The starting design was an 87-residue minibinder against a MAM domain-containing protein from the Terrabacteria group.

Target: MSLLRSLRANVSPLFFEETRVSRYVVLGDSAVGITAPGQAPGVVGSQWAPRFDAPGIVPGAHAVIYFGAKPETEAATFSVRLTRSPEHLMIHKFTDGSPHSWHQIIRPHVLTEVDNELIFNVSSDGRVTFSDVVILYTSDRLTISKPPVIKQ

Starting binder: MRARSGALGRVTIERDERGRPRRITYEPLDDADDEDSVSREDKLEGAAALAILNAHADDDDDEEAREEALDLAHYFVRSLLAARRRR

In silico complex, binder last:
């Protein structure tokens, strides 16, 4: 409810007004390479699971995730999920070496105000580099008094 | 130090008695921790994306609105990433 107006039935009882803040979270503007188990040395492993807070998140609102993925081999299968969701946001099998970027809708009640975990996994023989991970979400707070926690 | 979160904008939605959006108003906001130097116009694209998505998300048959929202989100994110790389 907007603090500015007392507008629920102020002058026109035929409409309601609400105010929200759209926010973004950047999880990975550096590249993170993931290799299926038992593959090339020097990579992090088969899973990357950054954690983040979304202060003020409106649970009933939809959010958006954007990310880039580059196959480092001709074939690779990756998945992306949020720990609290029973469904993967995405499962993709590369059939060529072309890098792509995606955006997906995050359903209501999946993100929480604290301790969200986003999991990238490579499940078959192959290597994938993930980058440019950004989440957009809706907050009911006009201001945030201290920085949200983001762990990579 | 580089900000990892920021505000896109303040959105006000006026709805009719049936819950349908009548008017959506966007106003950019700068978060105190936002060091990304993204233009006001680009931040409004990101805010608009979320506003459109959430205004139409409960209408299961409104695929065009959802696609429009995702396109706007894409443009905003590209602008954000470009701005961050320039720093």
């Amino acid at each position: 409810m907007s603090l500015l107006r007392s507008l629920r039935a102020n002058v026109s009882p035929l409409f309601f007004e609400e105010t929200r803040v759209s926010r973004y979270v950047v999880l990975g503007d550096s590249a993170v390479g993931i290799t299926a188990p038992g593959q090339a040395p020097g990579v992090v492993g088969s899973q990357w699971a950054p954690r983040f807070d979304a202060p003020g998140i409106v649970p009933g609102a939809h959010a958006v995730i954007y990310f880039g993925a580059k196959p480092e081999t001709e074939a690779a299968t990756f998945s992306v999920r949020l720990t609290r969701s029973p469904e993967h946001l995405m499962i993709h099998k590369f059939t060529d070496g072309s890098p792509h970027s995606w955006h997906q809708i995050i359903r209501p009640h999946v993100l929480t105000e604290v301790d969200n975990e986003l999991i990238f996994n490579v499940s078959s023989d192959g290597r994938v580099t993930f980058s440019d991970v950004v989440i957009l979400y809706t907050s009911d707070r006009l201001t945030i008094s201290k920085p949200p926690v983001i762990k990579q | 130090m580089r900000a990892r979160s920021g505000a896109l904008g303040r959105v006000t939605i006026e709805r009719d008695e049936r819950g349908r959006p009548r008017r959506i108003t966007y106003e950019p906001l700068d978060d105190a921790d936002d060091e990304d130097s993204v233009s006001r116009e680009d931040k409004l694209e990101g805010a608009a994306a979320l506003a459109i998505l959430n205004a139409h998300a409960d209408d299961d048959d409104d695929e065009e609105a959802r696609e429009e929202a995702l396109d706007l989100a894409h443009y905003f994110v590209r602008s954000l990433l470009a701005a961050r790389r320039r720093r």

The binder's first strand paired, backbone to backbone, with the target strand from Phe16 to Val26. Its two helices lay across the neighboring sheet, covering target residues such as Tyr24, Val64, Tyr66, Val134 and Leu136. Every structure here, and every verdict on binding, came from computation rather than experiment.

## Design 1: I13R

Binder Ile13, in the pairing strand, made backbone hydrogen bonds with target Glu18. Arginine here was predicted to be very harmful. The pairing survived, so the contacts did not explain the loss. Isoleucine's branched side chain suits strands and may have helped hold this one in shape.

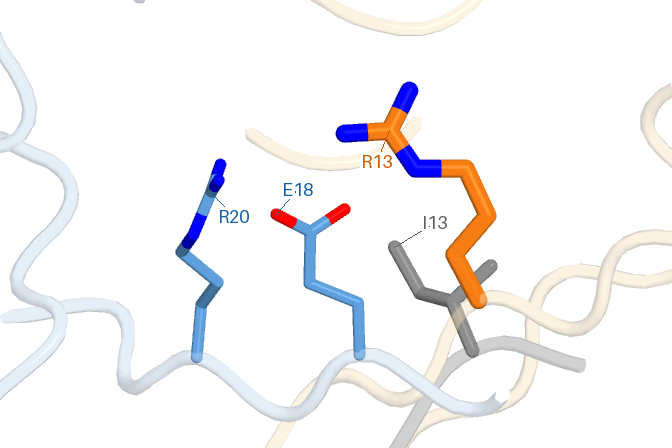
I13R near target Glu18 and Arg20, with the old side chain gray, the new one orange and target residues blue. In every panel, a dashed line is a polar contact in that particular model; a bond that most other predictions lack is treated as absent in the text.

## Design 2: V77A

Val77, in the binder's second helix, rested against target Tyr66 and Val134. With alanine, computed binding went down. Ala77 reached the same partners, and binder Leu81 now touched them too, but a lone methyl group probably filled this hydrophobic spot less well.

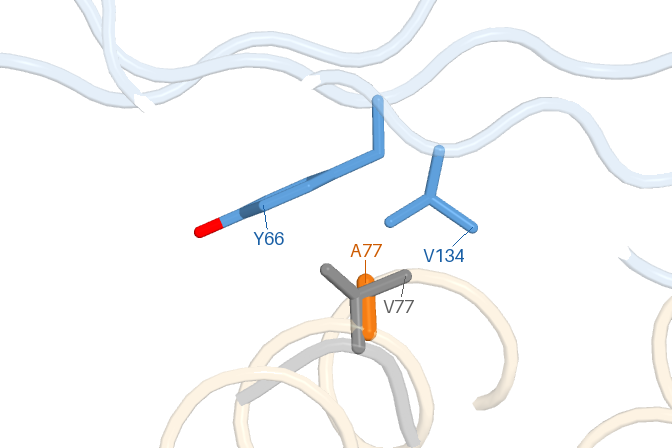
V77A with target Tyr66 and Val134.

## Design 3: L8D

Binder Leu8 paired with the backbone of target Ser22 and lay against Ser22, Arg23 and Tyr24. The calculation strongly disfavored aspartate, and no reliable bound arrangement emerged. A short, charged side chain likely could not replace leucine's nonpolar packing, and aspartate is also a poor strand former.

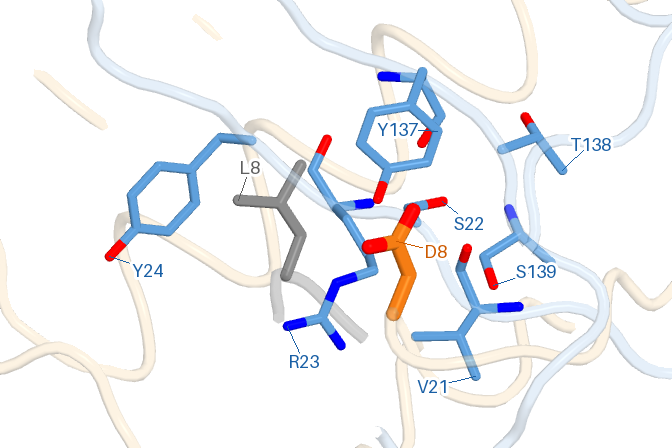
L8D overlaid on the earlier pose, near target Ser22, Arg23 and Tyr24.

## Design 4: L50D

Leu50, in the binder's first helix, nestled against target Ser22, Leu136 and Tyr137. The predicted effect of aspartate was strongly negative. The binder could not be placed with any certainty, probably because burying a carboxylate beside a leucine strips away its water without offering a countercharge.

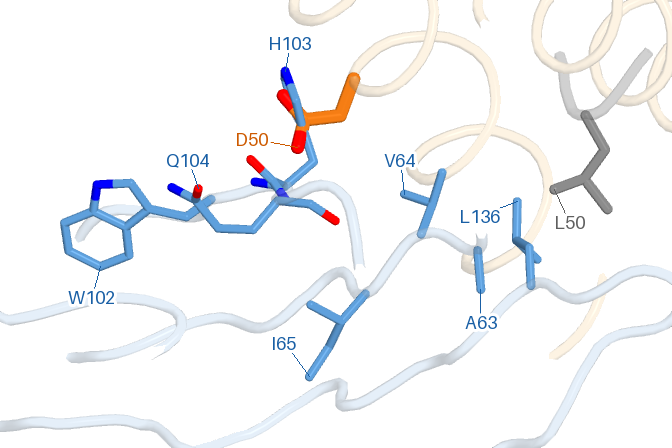
L50D overlaid on the earlier pose, near target Ala63, Val64 and Leu136.

## Design 5: F76W/L80I

In the binder's second helix, Phe76 touched target Tyr24 and Leu136, while Leu80 touched Tyr24 and Val134. Computed binding fell sharply. Neither new residue kept a consistent target contact, and binder Thr12 and Asp36 lost hydrogen bonds. A bigger ring or an earlier branch may have upset a snug fit, but the two effects could not be separated.

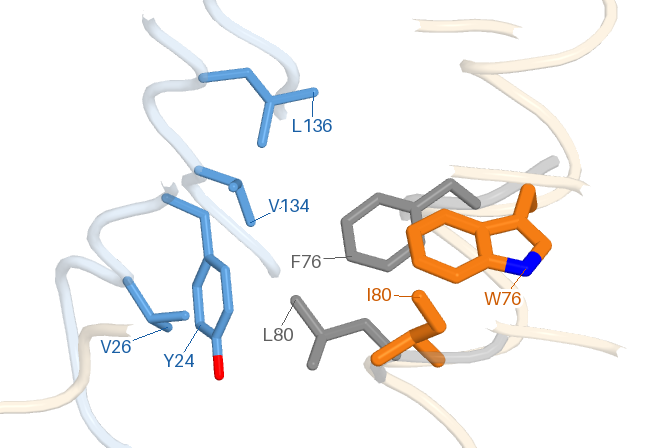
F76W/L80I with target Tyr24, Val26, Val134 and Leu136.

## Design 6: S5E

Ser5, early in the binder strand, hydrogen-bonded to the backbone of target Tyr24 and touched Pro148. Glutamate was predicted to be helpful, and this design became the running best. Glu5 gave up both contacts and leaned on target Val25 instead, suggesting that a larger side chain made better use of that surface.

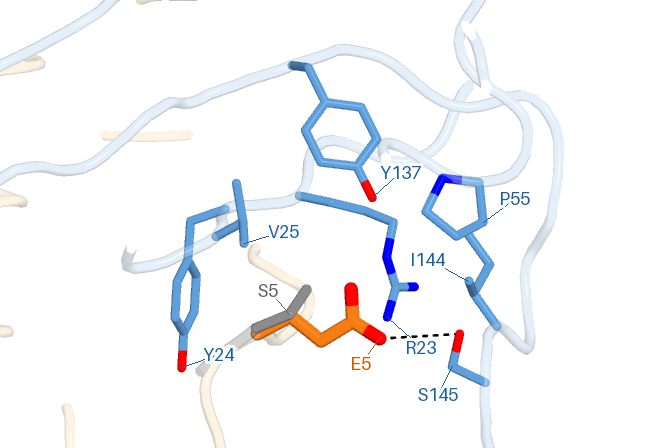
S5E with target Arg23, Tyr24 and Val25.

## Design 7: E5I/A73Q

Binder Glu5 lay on target Val25, and Ala73, in the second helix, only grazed target Val64 and Leu136. The pair was heavily disfavored by the calculation. Yet Ile5 reached target Val25, Pro55 and Pro148, while Gln73 hydrogen-bonded to Tyr66 and touched Leu136. Binder Arg66 lost target Ile105. Glutamine may have crowded the helix against the sheet, though this design alone could not assign blame.

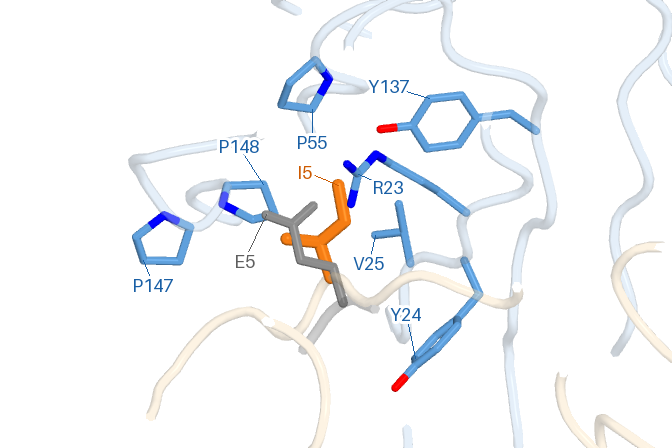
E5I with target Val25, Pro55 and Pro148.

## Design 8: L50F

Binder Leu50 sat against target Ser22, Leu136 and Tyr137. Phenylalanine had a large negative predicted effect. The ring kept those partners and added Ala63, Val64 and Thr138, but binder Leu53 lost target Ile105 and Leu80 lost Val134. Its bulk probably shifted the helices. Taken with L50D, this suggested a site that was selective for both size and nonpolar character.

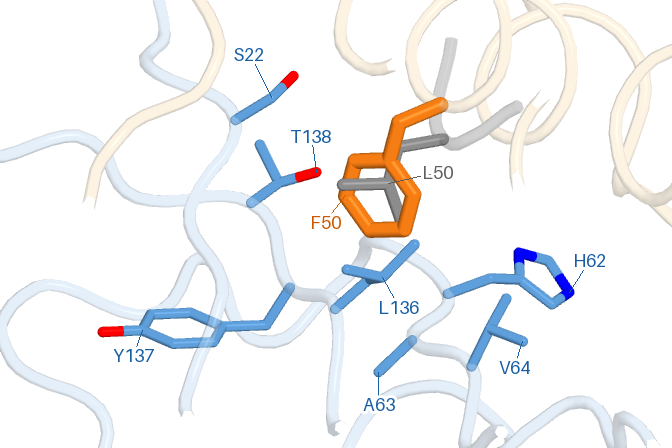
L50F with target Ser22, Ala63, Val64, Leu136, Tyr137 and Thr138.

## Design 9: G6E

Gly6, in the binder strand, paired with the backbone of target Tyr24. Glutamate was predicted to be harmful. It preserved the pairing and touched Tyr24, but binder Glu5 came off target Val25. Glycine may have left room for the tyrosine ring, as it often does opposite aromatic residues in a sheet.

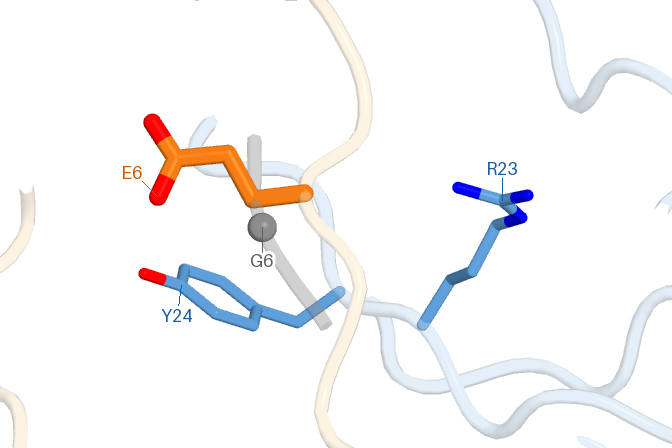
G6E with target Arg23 and Tyr24.

## Design 10: D33W

Asp33, in a binder loop, had no lasting contact with the target. Tryptophan left computed binding about the same, and the mutation was not kept. Trp33 spread over target Ile144, Lys146, Pro147 and Pro148, but packing between two loops may have been too loose to add much.

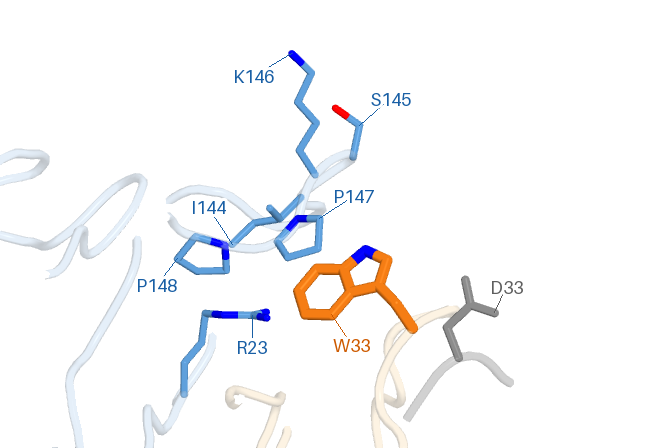
D33W near target Ile144, Lys146, Pro147 and Pro148, with the old binder overlaid on the new pose.

## Design 11: R10E

Binder Arg10 extended from the strand onto target Thr19. The calculation disfavored the charge reversal. Glu10 still touched Thr19 and also reached target Leu142, so the contacts offered no clear cause. Extra negative charge near target Glu17 and Glu18 was one possibility.

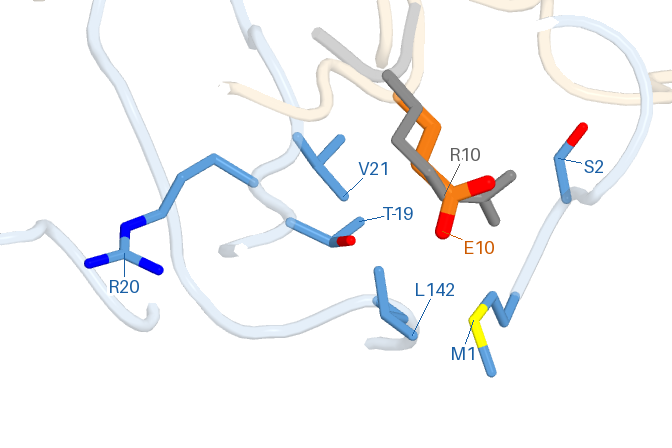
R10E with target Thr19, Arg20 and Leu142.

## Design 12: L70F/R84L

In the binder's second helix, Leu70 touched target Val64, His103 and Ile105, while Arg84 lay on Val26 and formed a salt bridge with Asp29. Together the mutations lowered computed binding. Phe70 kept its partners and added a backbone hydrogen bond with target Tyr66, whereas Leu84 retained only Val26. Binder Arg66 also lost target Ile105. Either the missing charge pair or the bulkier ring could have been responsible.

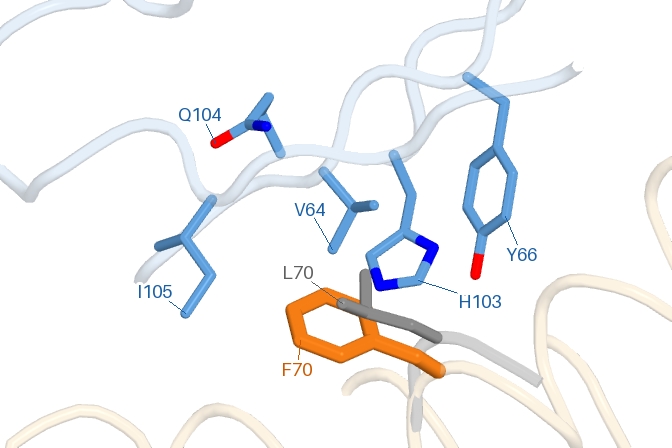
L70F with target Val64, Tyr66, His103 and Ile105.

## Design 13: D16M

Asp16, in the loop after the binder strand, just brushed target Leu14, Phe15 and Phe16. Methionine was predicted to be very harmful. It settled against Phe15, while the distant binder Arg66 lost target Ile105, hardly an explanation for so large a drop. Aspartate often stabilizes turns and may have done so here.

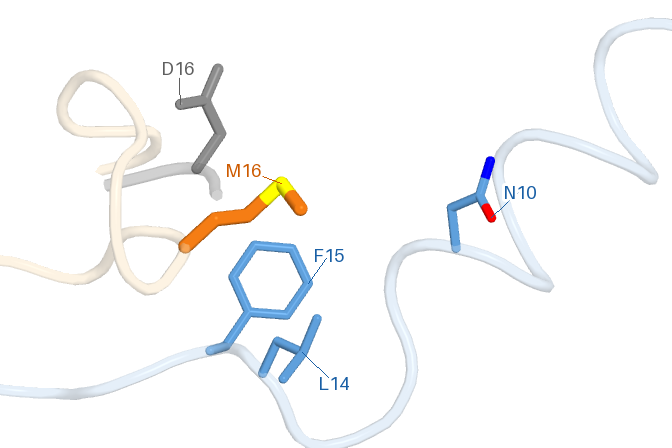
D16M with target Asn10, Leu14 and Phe15.

## Design 14: R4S/G9A

Both positions were in the binder strand. Arg4 paired with target Val26 and made a further hydrogen bond to its backbone, while Gly9 paired with Ser22. Computed binding went up, and both mutations joined S5E in the running best.

Both backbone pairings remained. Binder Ala3 gained contact with target Ile150, and Glu5 formed a salt bridge with target Arg23. Removing the arginine may have let the strand's start settle, or alanine may have stiffened its middle; neither mutation was tested alone.

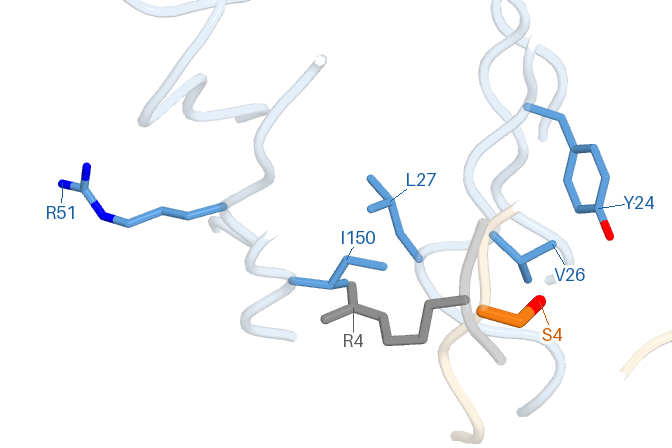
R4S with target Tyr24, Val26, Arg51 and Ile150.

## Design 15: N54M

In the running best, Asn54 of the binder's first helix hydrogen-bonded to target Thr138. Methionine was predicted to be harmless but no improvement, so asparagine stayed. Met54 lay against target Arg20 and Thr138, apparently trading a polar contact for packing of similar worth.

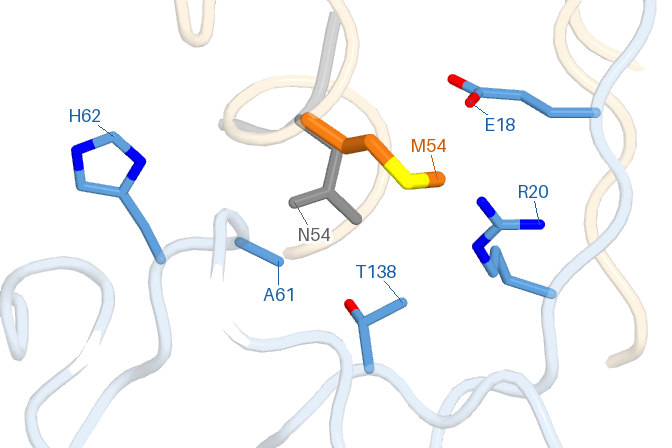
N54M with target Arg20, His62 and Thr138.

## Design 16: E5I

Binder Glu5 now had its salt bridge with target Arg23 and touched Val25, Pro148 and Ile150. The predicted effect of isoleucine was neutral, and glutamate was retained. Ile5 sat on target Val25 and Pro55, so nonpolar packing seemed able to replace the charge pair. This also pointed to A73Q as the likelier problem in design 7, although the background had since changed.

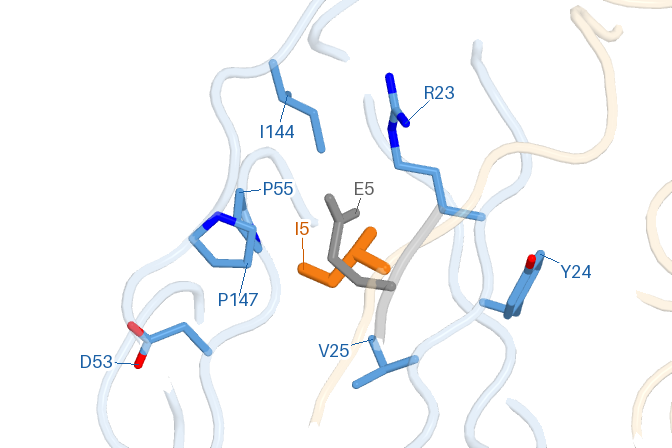
E5I with target Arg23, Val25 and Pro55.

## Design 17: A3L/D36M

Both residues were in binder loops. Ala3 touched target Ile150 and Gln152, and Asp36 lay against target Tyr24 and hydrogen-bonded to it. Computed binding dropped steeply. Leu3 only skimmed target Val26 and Ile150, Met36 held no regular contact, and binder Glu5 lost its salt bridge. Poor fit at position 3, the lost hydrogen bond, or both may have contributed.

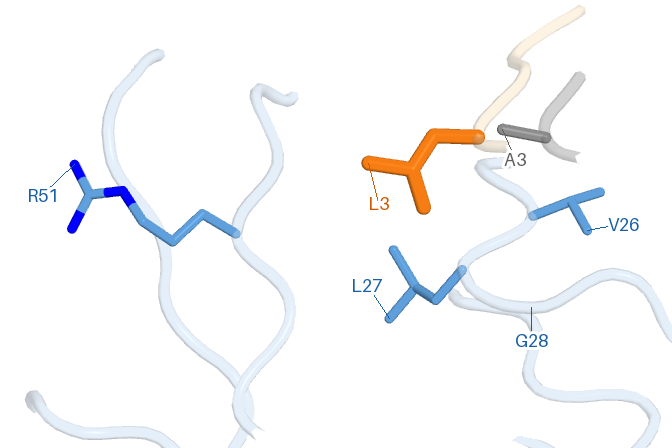
A3L near target Val26, Leu27, Gly28 and Arg51, with the old binder overlaid on the new pose.

## Design 18: L81F

Leu81, late in the binder's second helix, touched target Asp132. The calculation neither favored nor disfavored phenylalanine, and leucine stayed. Phe81 additionally reached target Val26, Asp29 and Val134. This edge position seemed to have room for a ring, though its partly acidic surroundings may have offered little reward.

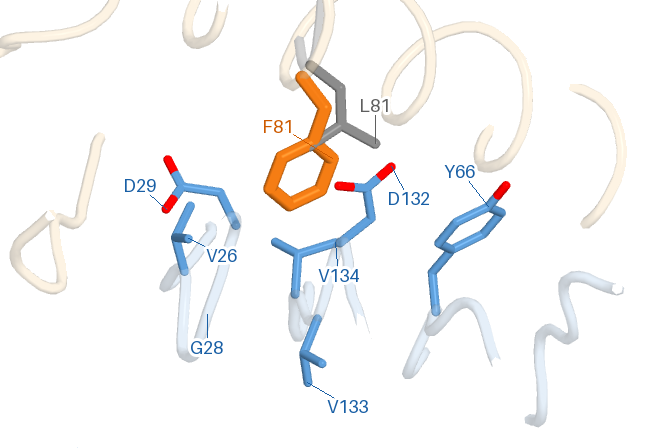
L81F with target Val26, Asp29, Asp132 and Val134.

## The overall best and the target's preferences

The best design was design 14, carrying R4S/S5E/G9A. Its predicted binding was far better than the starting design's, and its interface was modelled with confidence.

Final binder: MRASEGALARVTIERDERGRPRRITYEPLDDADDEDSVSREDKLEGAAALAILNAHADDDDDEEAREEALDLAHYFVRSLLAARRRR

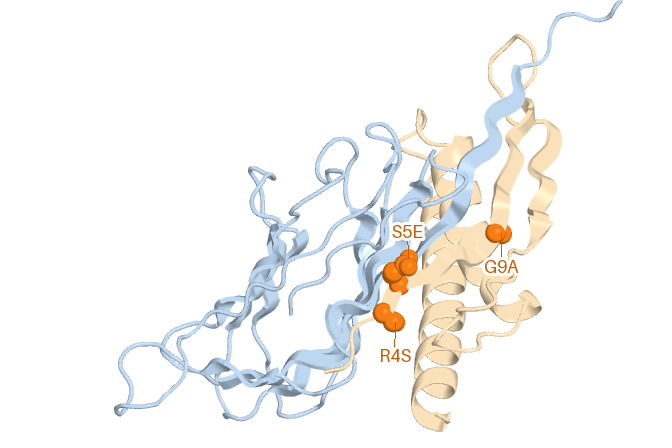
The final complex, with the target pale blue, the binder pale orange and the side chains that differ from the start as orange spheres.

The predictions favored a binder strand paired along target Phe16 to Val26, with glycine at binder position 6, leucine at 8, arginine at 10, isoleucine at 13 and aspartate in the following loop at 16. The gains came from this strand: glutamate at 5, reaching target Val25 and Arg23, and Ser4 with Ala9 as a pair. Isoleucine served about as well at 5.

Over the target's sheet, the calculations preferred closely fitted hydrophobic side chains: binder Leu50 against Leu136 and Tyr137, and Val77 against Tyr66 and Val134. Evidence from double mutants also supported keeping binder Phe76, Leu80, Leu70, Arg84, Ala3, Asp36 and a small residue at 73, with less certainty about each.

The predictions argued against aspartate at 8 or 50, extra bulk at 50, a smaller residue at 77, glutamate at 6 or 10, and arginine at 13. Larger hydrophobic residues at 33, 54 and 81 were tolerated, but their added contacts brought no predicted gain.